Engineer: The residue that stands out at this site is a serine, sitting where a glycine-rich loop meets a helix. It belongs to our target, a phosphopantetheine-binding protein from Streptomycetaceae.

The target sequence is: MSPGSTTSQKDTTEVAHQVRAAWAAALEHDDFGNEDDFFDVGGHSLLVARIMAQLGTAVGRRLPLRLFFDHPTVDGLARAIGAPGATADAPQTRENAR

The starting binder is a nanobody: QLQLQESGPGLVKPSETLSLTCTVSGGSSKFSRGVWGWIRQPPGKGLEWIGHIIGRRKTNYNPSLENRVTISVDTSKNQFSLKLSSVTAADTAVYYCARERGIYGGTYAVVVRGQGTLVTVSS

Co-folded model of the target and the binder:
Amino acid sequence: MSPGSTTSQKDTTEVAHQVRAAWAAALEHDDFGNEDDFFDVGGHSLLVARIMAQLGTAVGRRLPLRLFFDHPTVDGLARAIGAPGATADAPQTRENAR
Amino acid sequence: QLQLQESGPGLVKPSETLSLTCTVSGGSSKFSRGVWGWIRQPPGKGLEWIGHIIGRRKTNYNPSLENRVTISVDTSKNQFSLKLSSVTAADTAVYYCARERGIYGGTYAVVVRGQGTLVTVSS
């Protein structure tokens, strides 16, 4: 068991609740499971920026948009947000800045 | 494997309502969680998106048709339907039902399509 996995377990559960709430608000429905792909259940790219801004405020740091596209499920995004090193200033190229 | 099949009358009289049903079977996706759409292709012309329903009740329609279109679902039968009112000869087309997926740019793309059904509007 890695230390990051242990220390973020409670925070990841709370983050998953926040992610799910942000999705439901943006999608204007809650007919989705936590392992559903956002884009299969009515999501599209214009909603992603709104969701990540809301979550960034809730977790107290900037969240790069790339994080959502790499982890497009409630549970996947929550784990990625809770993982060590998930920051707006993470290593990135100009193509991945946003 | 997800399969979609259109059904309904192939002939509709002018001024009446065109009514089609799509039956969805197979696949791993829950019907109540999908984006389900209708498209059509008039003879000799390109595809025209009609609209879709997301989940059970959130609809978006092509603005050129929106005052005549209703899309609805029956989750107990894994079916969704199209009603297009006040039809004219211009509504003659092959009609397809489809599963859609959101993409970049804030729009949707067809990822699975039925075989299509010809609907002719004629006296």

Analyst: Every statement about binding here comes from a computed assessment of a predicted structure, and nothing is measured. Numbering runs sequentially along each chain. Each variant is built on the incumbent, the best design so far.

Engineer: Gly55 in the binder's CDR2 has no stable contact with the target. What does G55N do?

Analyst: It is expected to reduce affinity. The variant cannot be placed reliably on the target, so there are no contacts to explain why.

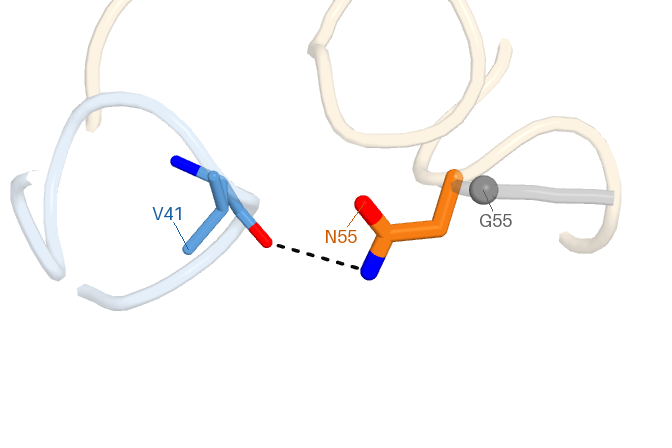
G55N near target Val41, with the old side chain in gray, the new one in orange and target residues in blue. These views use one predicted model apiece and draw its polar contacts as dashes; some don't hold up in repeat predictions, and the text doesn't count them.

Engineer: Gly34 in CDR1 just grazes target Asp40. What about G34L?

Analyst: This variant is expected to be a much weaker binder. Its pose is also uncertain. Leucine may be hard to accommodate in this version of the binder, but that is a guess.

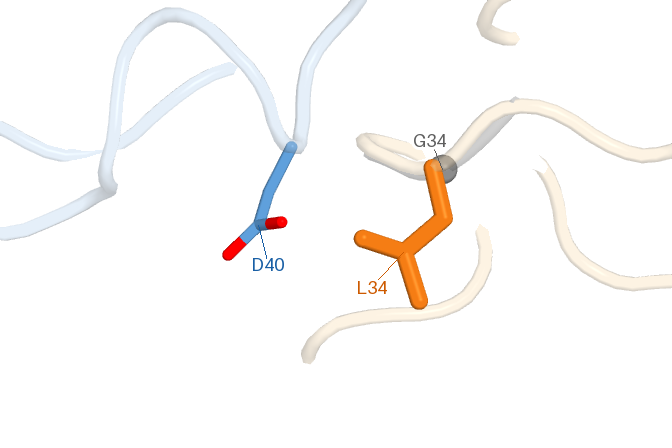
G34L laid onto the earlier design's pose, with target Asp40.

Engineer: Gly102 in CDR3 shares a backbone-to-backbone hydrogen bond with target Phe39. How does G102H fare?

Analyst: Reduced affinity is expected, so the starting design stays. No dependable pose emerges, though such a close backbone approach plausibly leaves little room for a ring.

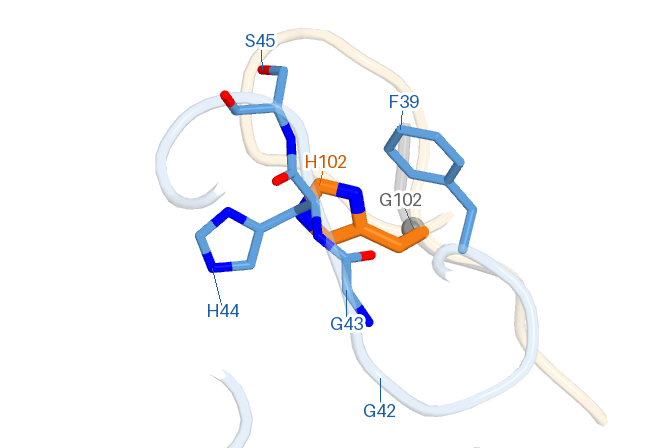
G102H laid onto the earlier design's pose, with target Phe39, Gly42, Gly43, His44 and Ser45.

Engineer: Its neighbor Ile103 brushes target His44 and Ser45. What happens with I103G?

Analyst: That mutation is expected to enhance affinity, and the variant becomes the incumbent. The Gly103 backbone hydrogen-bonds to both the backbone and side chain of target Ser45. Binder Lys58 loses its bond to the target's Leu27 backbone, and binder Tyr104 no longer rests against Ser45. Glycine probably lets the loop settle close enough to the serine to outweigh those losses.

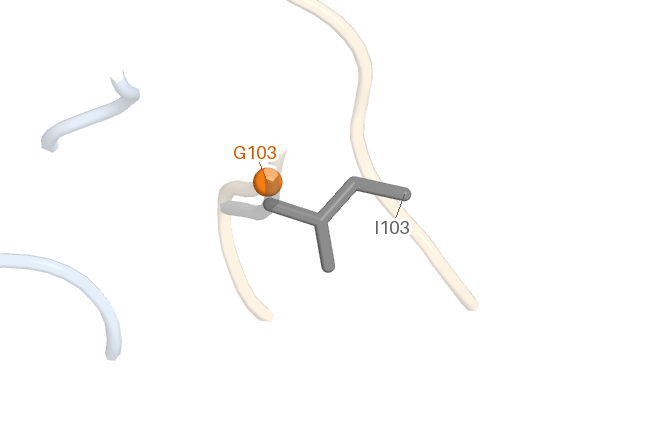
I103G, with no target residue near enough to draw.

Engineer: Arg101 in CDR3 forms salt bridges with target Asp37 and Asp40 and lies against Phe39. What does R101H give?

Analyst: A large drop in affinity is expected. Histidine still contacts target Phe39, and it touches and hydrogen-bonds to Asp40, but the salt bridges disappear. Being shorter and mostly neutral, it likely cannot serve these acids as arginine does.

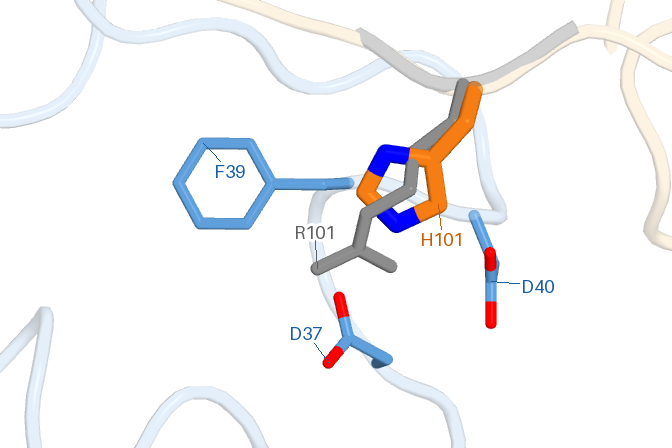
R101H with target Asp37, Phe39 and Asp40.

Engineer: Ser32 in CDR1 makes only glancing contact with target Asp31. And S32N?

Analyst: Expected affinity is about the same, so serine stays. Asparagine meets that aspartate just as lightly, which suggests a peripheral position.

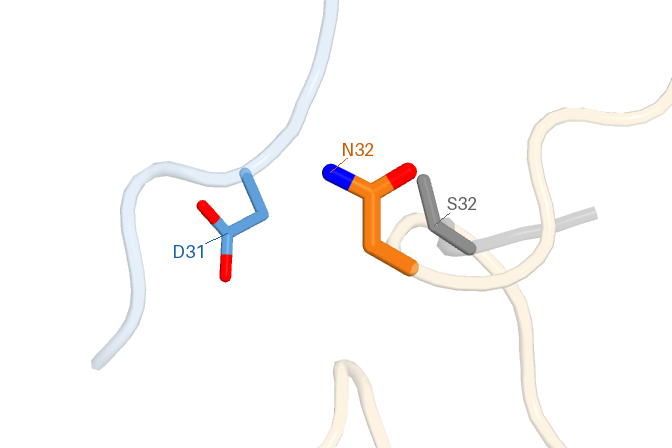
S32N with target Asp31.

Engineer: K30D reverses a charge in CDR1, where Lys30 has no lasting target contact. What follows?

Analyst: It is expected to leave affinity essentially unchanged and is not kept. The aspartate finds no partner either, which may be why the reversal is tolerated. Binder Gly103 loses a hydrogen bond to target Ser45 without apparent cost.

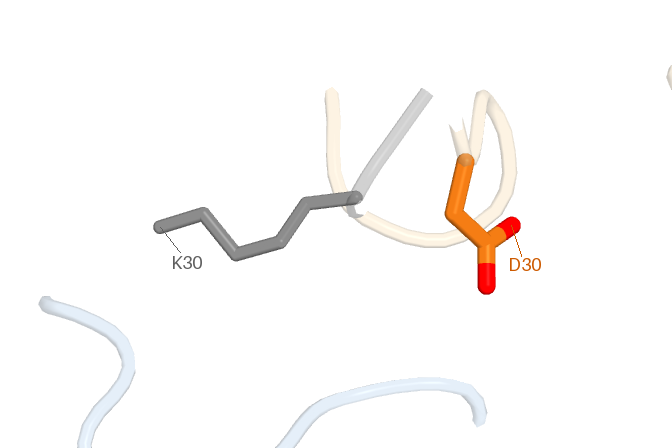
K30D with the old binder laid onto the new pose and no target residue near enough to draw.

Engineer: In the incumbent, which carries I103G, Gly55 lightly touches target His29 and Asp31. What does G55N do here?

Analyst: Here the variant is expected to be a stronger binder, and it takes over as incumbent. Asn55 lies against target His29 and hydrogen-bonds to it and to the Asp31 backbone, while binder Ile54 loses contact with target Gly42. The same mutation is unfavorable in the starting design, so I103G probably shifts the pose enough to bring partners within the amide's reach.

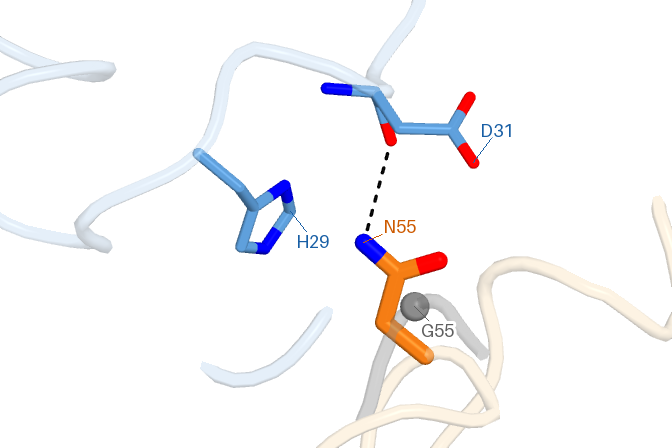
G55N with target His29 and Asp31.

Engineer: Binder Gly103 bonds to the backbone and side chain of target Ser45. How does G103S compare?

Analyst: It is expected to reduce affinity. Ser103 keeps only the backbone-to-backbone bond. Binder Asn55 also trades its bond to the target's Asp31 backbone for one to the Val41 backbone, and leans on that valine. Since glycine is favored over both isoleucine and serine, this turn may need its flexibility or small size.

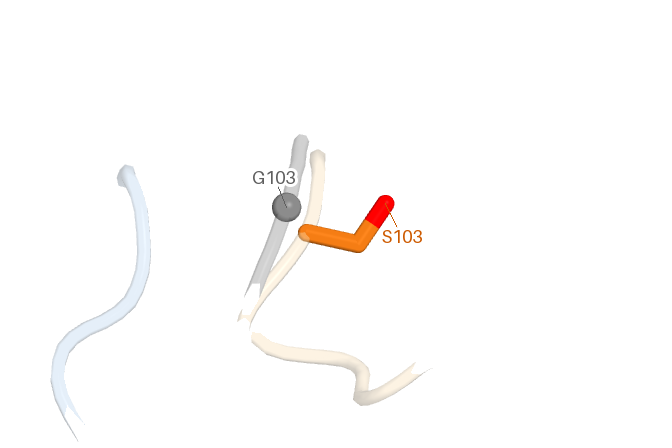
G103S, with no target residue near enough to draw.

Engineer: Arg33 in CDR1 pairs with target Asp31 and Asp36 through salt bridges and rests on Phe32. What about R33Y?

Analyst: A far weaker binder is expected. Tyrosine merely sits against target Asp31. Binder Asn55 and Arg99 also lose their bonds to the target backbone at Asp31 and Asp40, respectively. The likely cause is the missing positive charge between the acids.

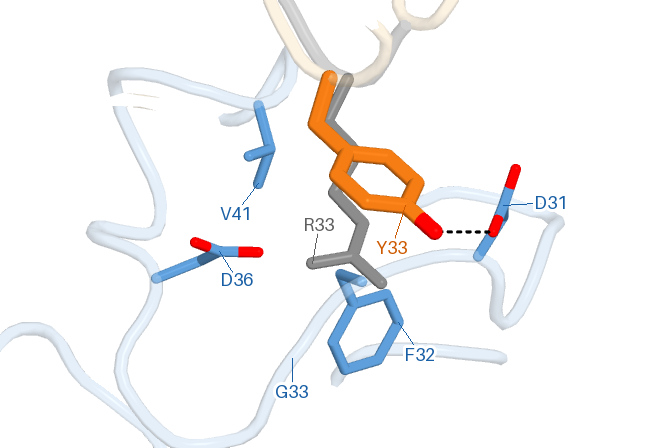
R33Y with target Asp31, Phe32, Gly33, Asp36 and Val41.

Engineer: With I103G and G55N in place, binder Gly34 still only skims target Asp40. What does G34L do in this setting?

Analyst: It is expected to enhance affinity greatly, giving a new incumbent. Leu34 packs against target Asp40, and binder Arg99 exchanges its bond to that residue's backbone for a salt bridge. Binder Lys30 gains a salt bridge with target Asp36, although Asn55 loses its hydrogen bond to target His29. Given leucine's opposite effect in the starting design, the earlier mutations may establish a pose in which its bulk fills a gap.

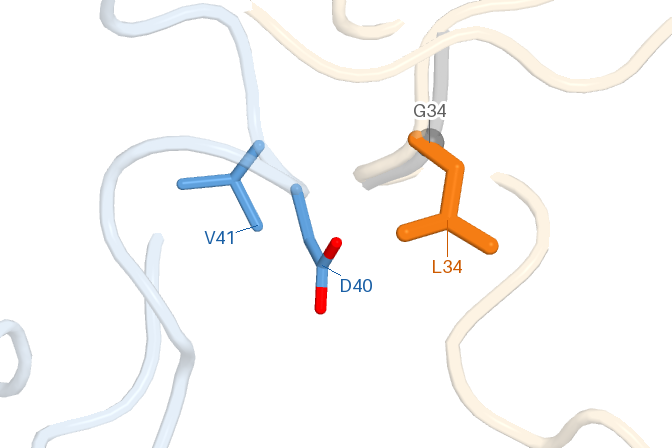
G34L with target Asp40 and Val41.

Engineer: Thr107 in CDR3 has a faint contact with target His44. Does T107G matter?

Analyst: No real change in affinity is expected, and threonine stays. The faint contact persists with glycine, so the side chain seems to contribute little.

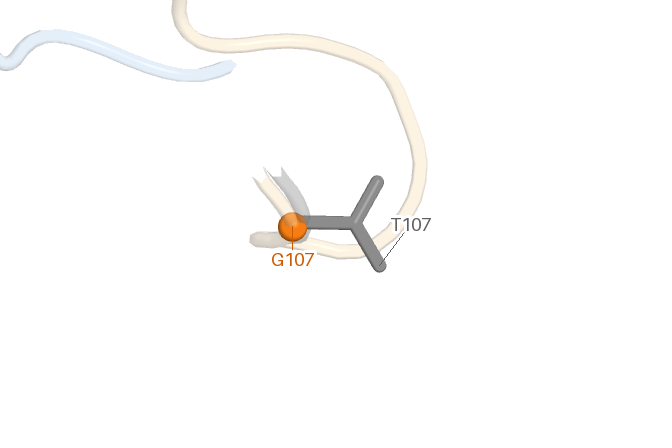
T107G, with no target residue near enough to draw.

Engineer: Val35 in CDR1 grazes target Asp40, Val41 and Gly42. What comes of V35N?

Analyst: The variant is expected to be a weaker binder. Asn35 hydrogen-bonds to the target backbone at Asp40 and Gly42, and binder Arg33 and Ile54 gain contact with target Val41 and Gly42, respectively. In CDR2, Asn55 swaps its packing against target His29 for a hydrogen bond and lets go of the Asp31 backbone, while binder Arg57 loses its bond to His29. The new bonds perhaps fail to repay that rearrangement and the cost of taking an amide out of water.

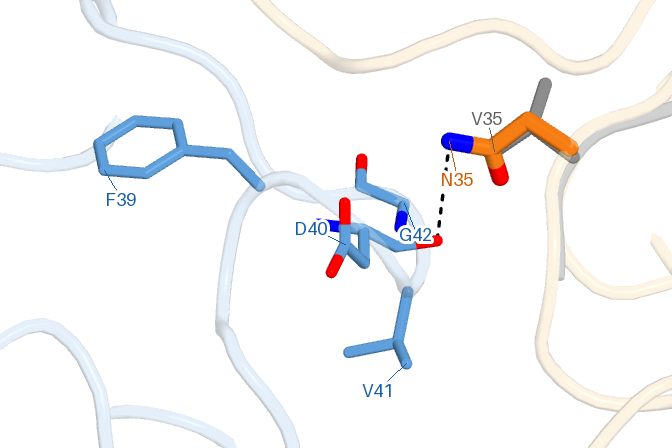
V35N with target Phe39, Asp40, Val41 and Gly42.

Engineer: Now next to Leu34, binder Arg33 still bridges target Asp31 and Asp36 and contacts Phe32. How does R33Y fare on this incumbent?

Analyst: Again it is expected to reduce affinity sharply. Tyrosine lies against both target Asp31 and Phe32, but the salt bridges are gone. Binder Asn55 loses its bond to the target's Asp31 backbone, and binder Arg57 its bond to target His29. In both settings, ring packing appears a poor substitute for charge.

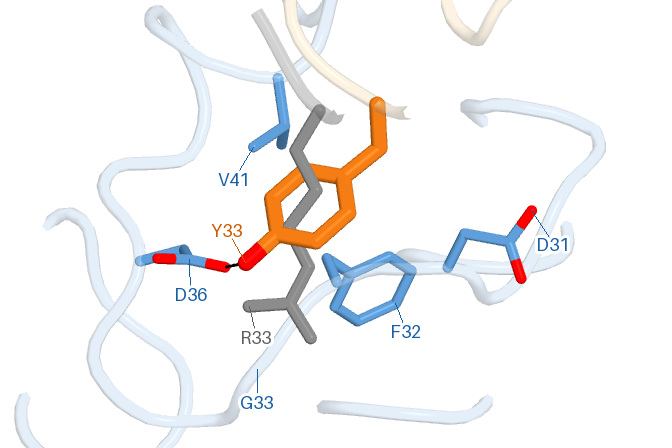
R33Y with target Asp31, Phe32, Gly33, Asp36 and Val41.

Engineer: Lys58 in CDR2 currently has no consistent target partner. What about K58R?

Analyst: The variant is expected to bind about equally well, so lysine remains. Arginine makes no stable contact either.

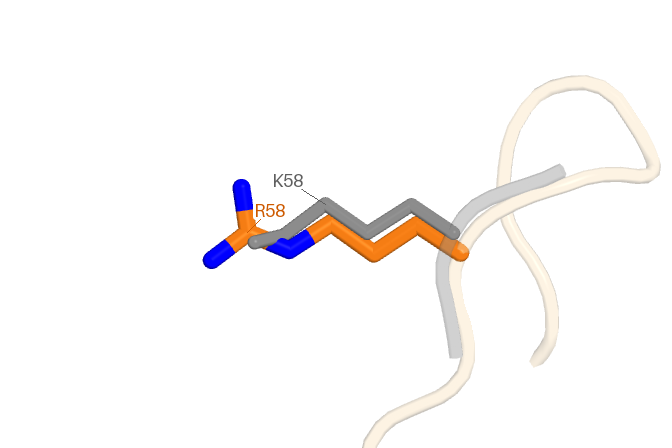
K58R, with no target residue near enough to draw.

Engineer: Asn60 in CDR2 also holds no contact with the target. What does N60K do?

Analyst: Predicted affinity stays roughly level, and the incumbent stands. Lys60 does not engage the target, which suggests that extra positive charge does little without an acid in reach.

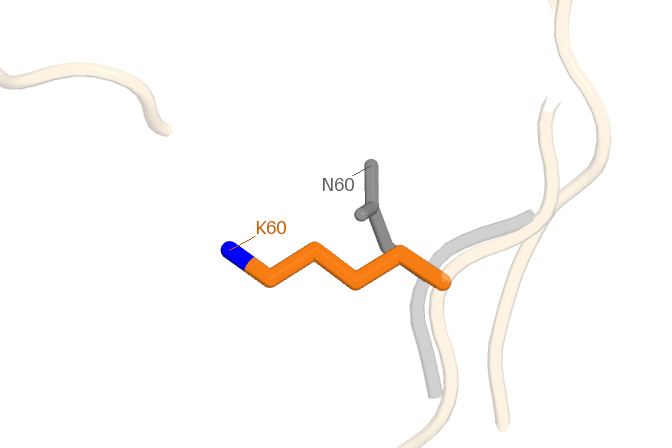
N60K, with no target residue near enough to draw.

Engineer: Which design comes out best overall?

Analyst: The one carrying I103G, G55N and G34L. Its interface is confidently predicted, and it is expected to be a much stronger binder than the start.

Its sequence is: QLQLQESGPGLVKPSETLSLTCTVSGGSSKFSRLVWGWIRQPPGKGLEWIGHIINRRKTNYNPSLENRVTISVDTSKNQFSLKLSSVTAADTAVYYCARERGGYGGTYAVVVRGQGTLVTVSS

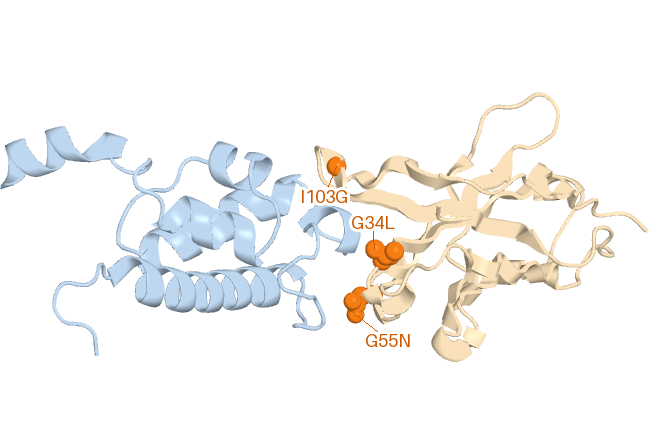
The final complex, with the target in pale blue, the binder in pale orange and side chains that differ from the start as orange spheres.

Engineer: So what does this target want from a binder?

Analyst: The predictions favor long, positive side chains aimed at its aspartates. Binder Arg33 pairs with target Asp31 and Asp36, and binder Arg101 with target Asp37 and Asp40. The binder's Lys30, Arg56 and Arg99 add further salt bridges.

They also favor glycine at binder positions 102 and 103, where the backbone bonds to target Phe39 and Ser45. Nearby, binder Gly105 bonds to that serine, and binder Tyr108 covers target Gly42 and His44. Once Gly103 is present, an amide at binder position 55 suits target His29 and the Asp31 backbone. With both in place, leucine at binder position 34 fits against target Asp40.

The predictions argue against replacing binder Arg33 or Arg101 with rings, giving positions 102 or 103 a side chain, or putting asparagine at 35. They also caution against judging a mutation in only one setting, since Asn55 and Leu34 are each disfavored on their own in the starting nanobody.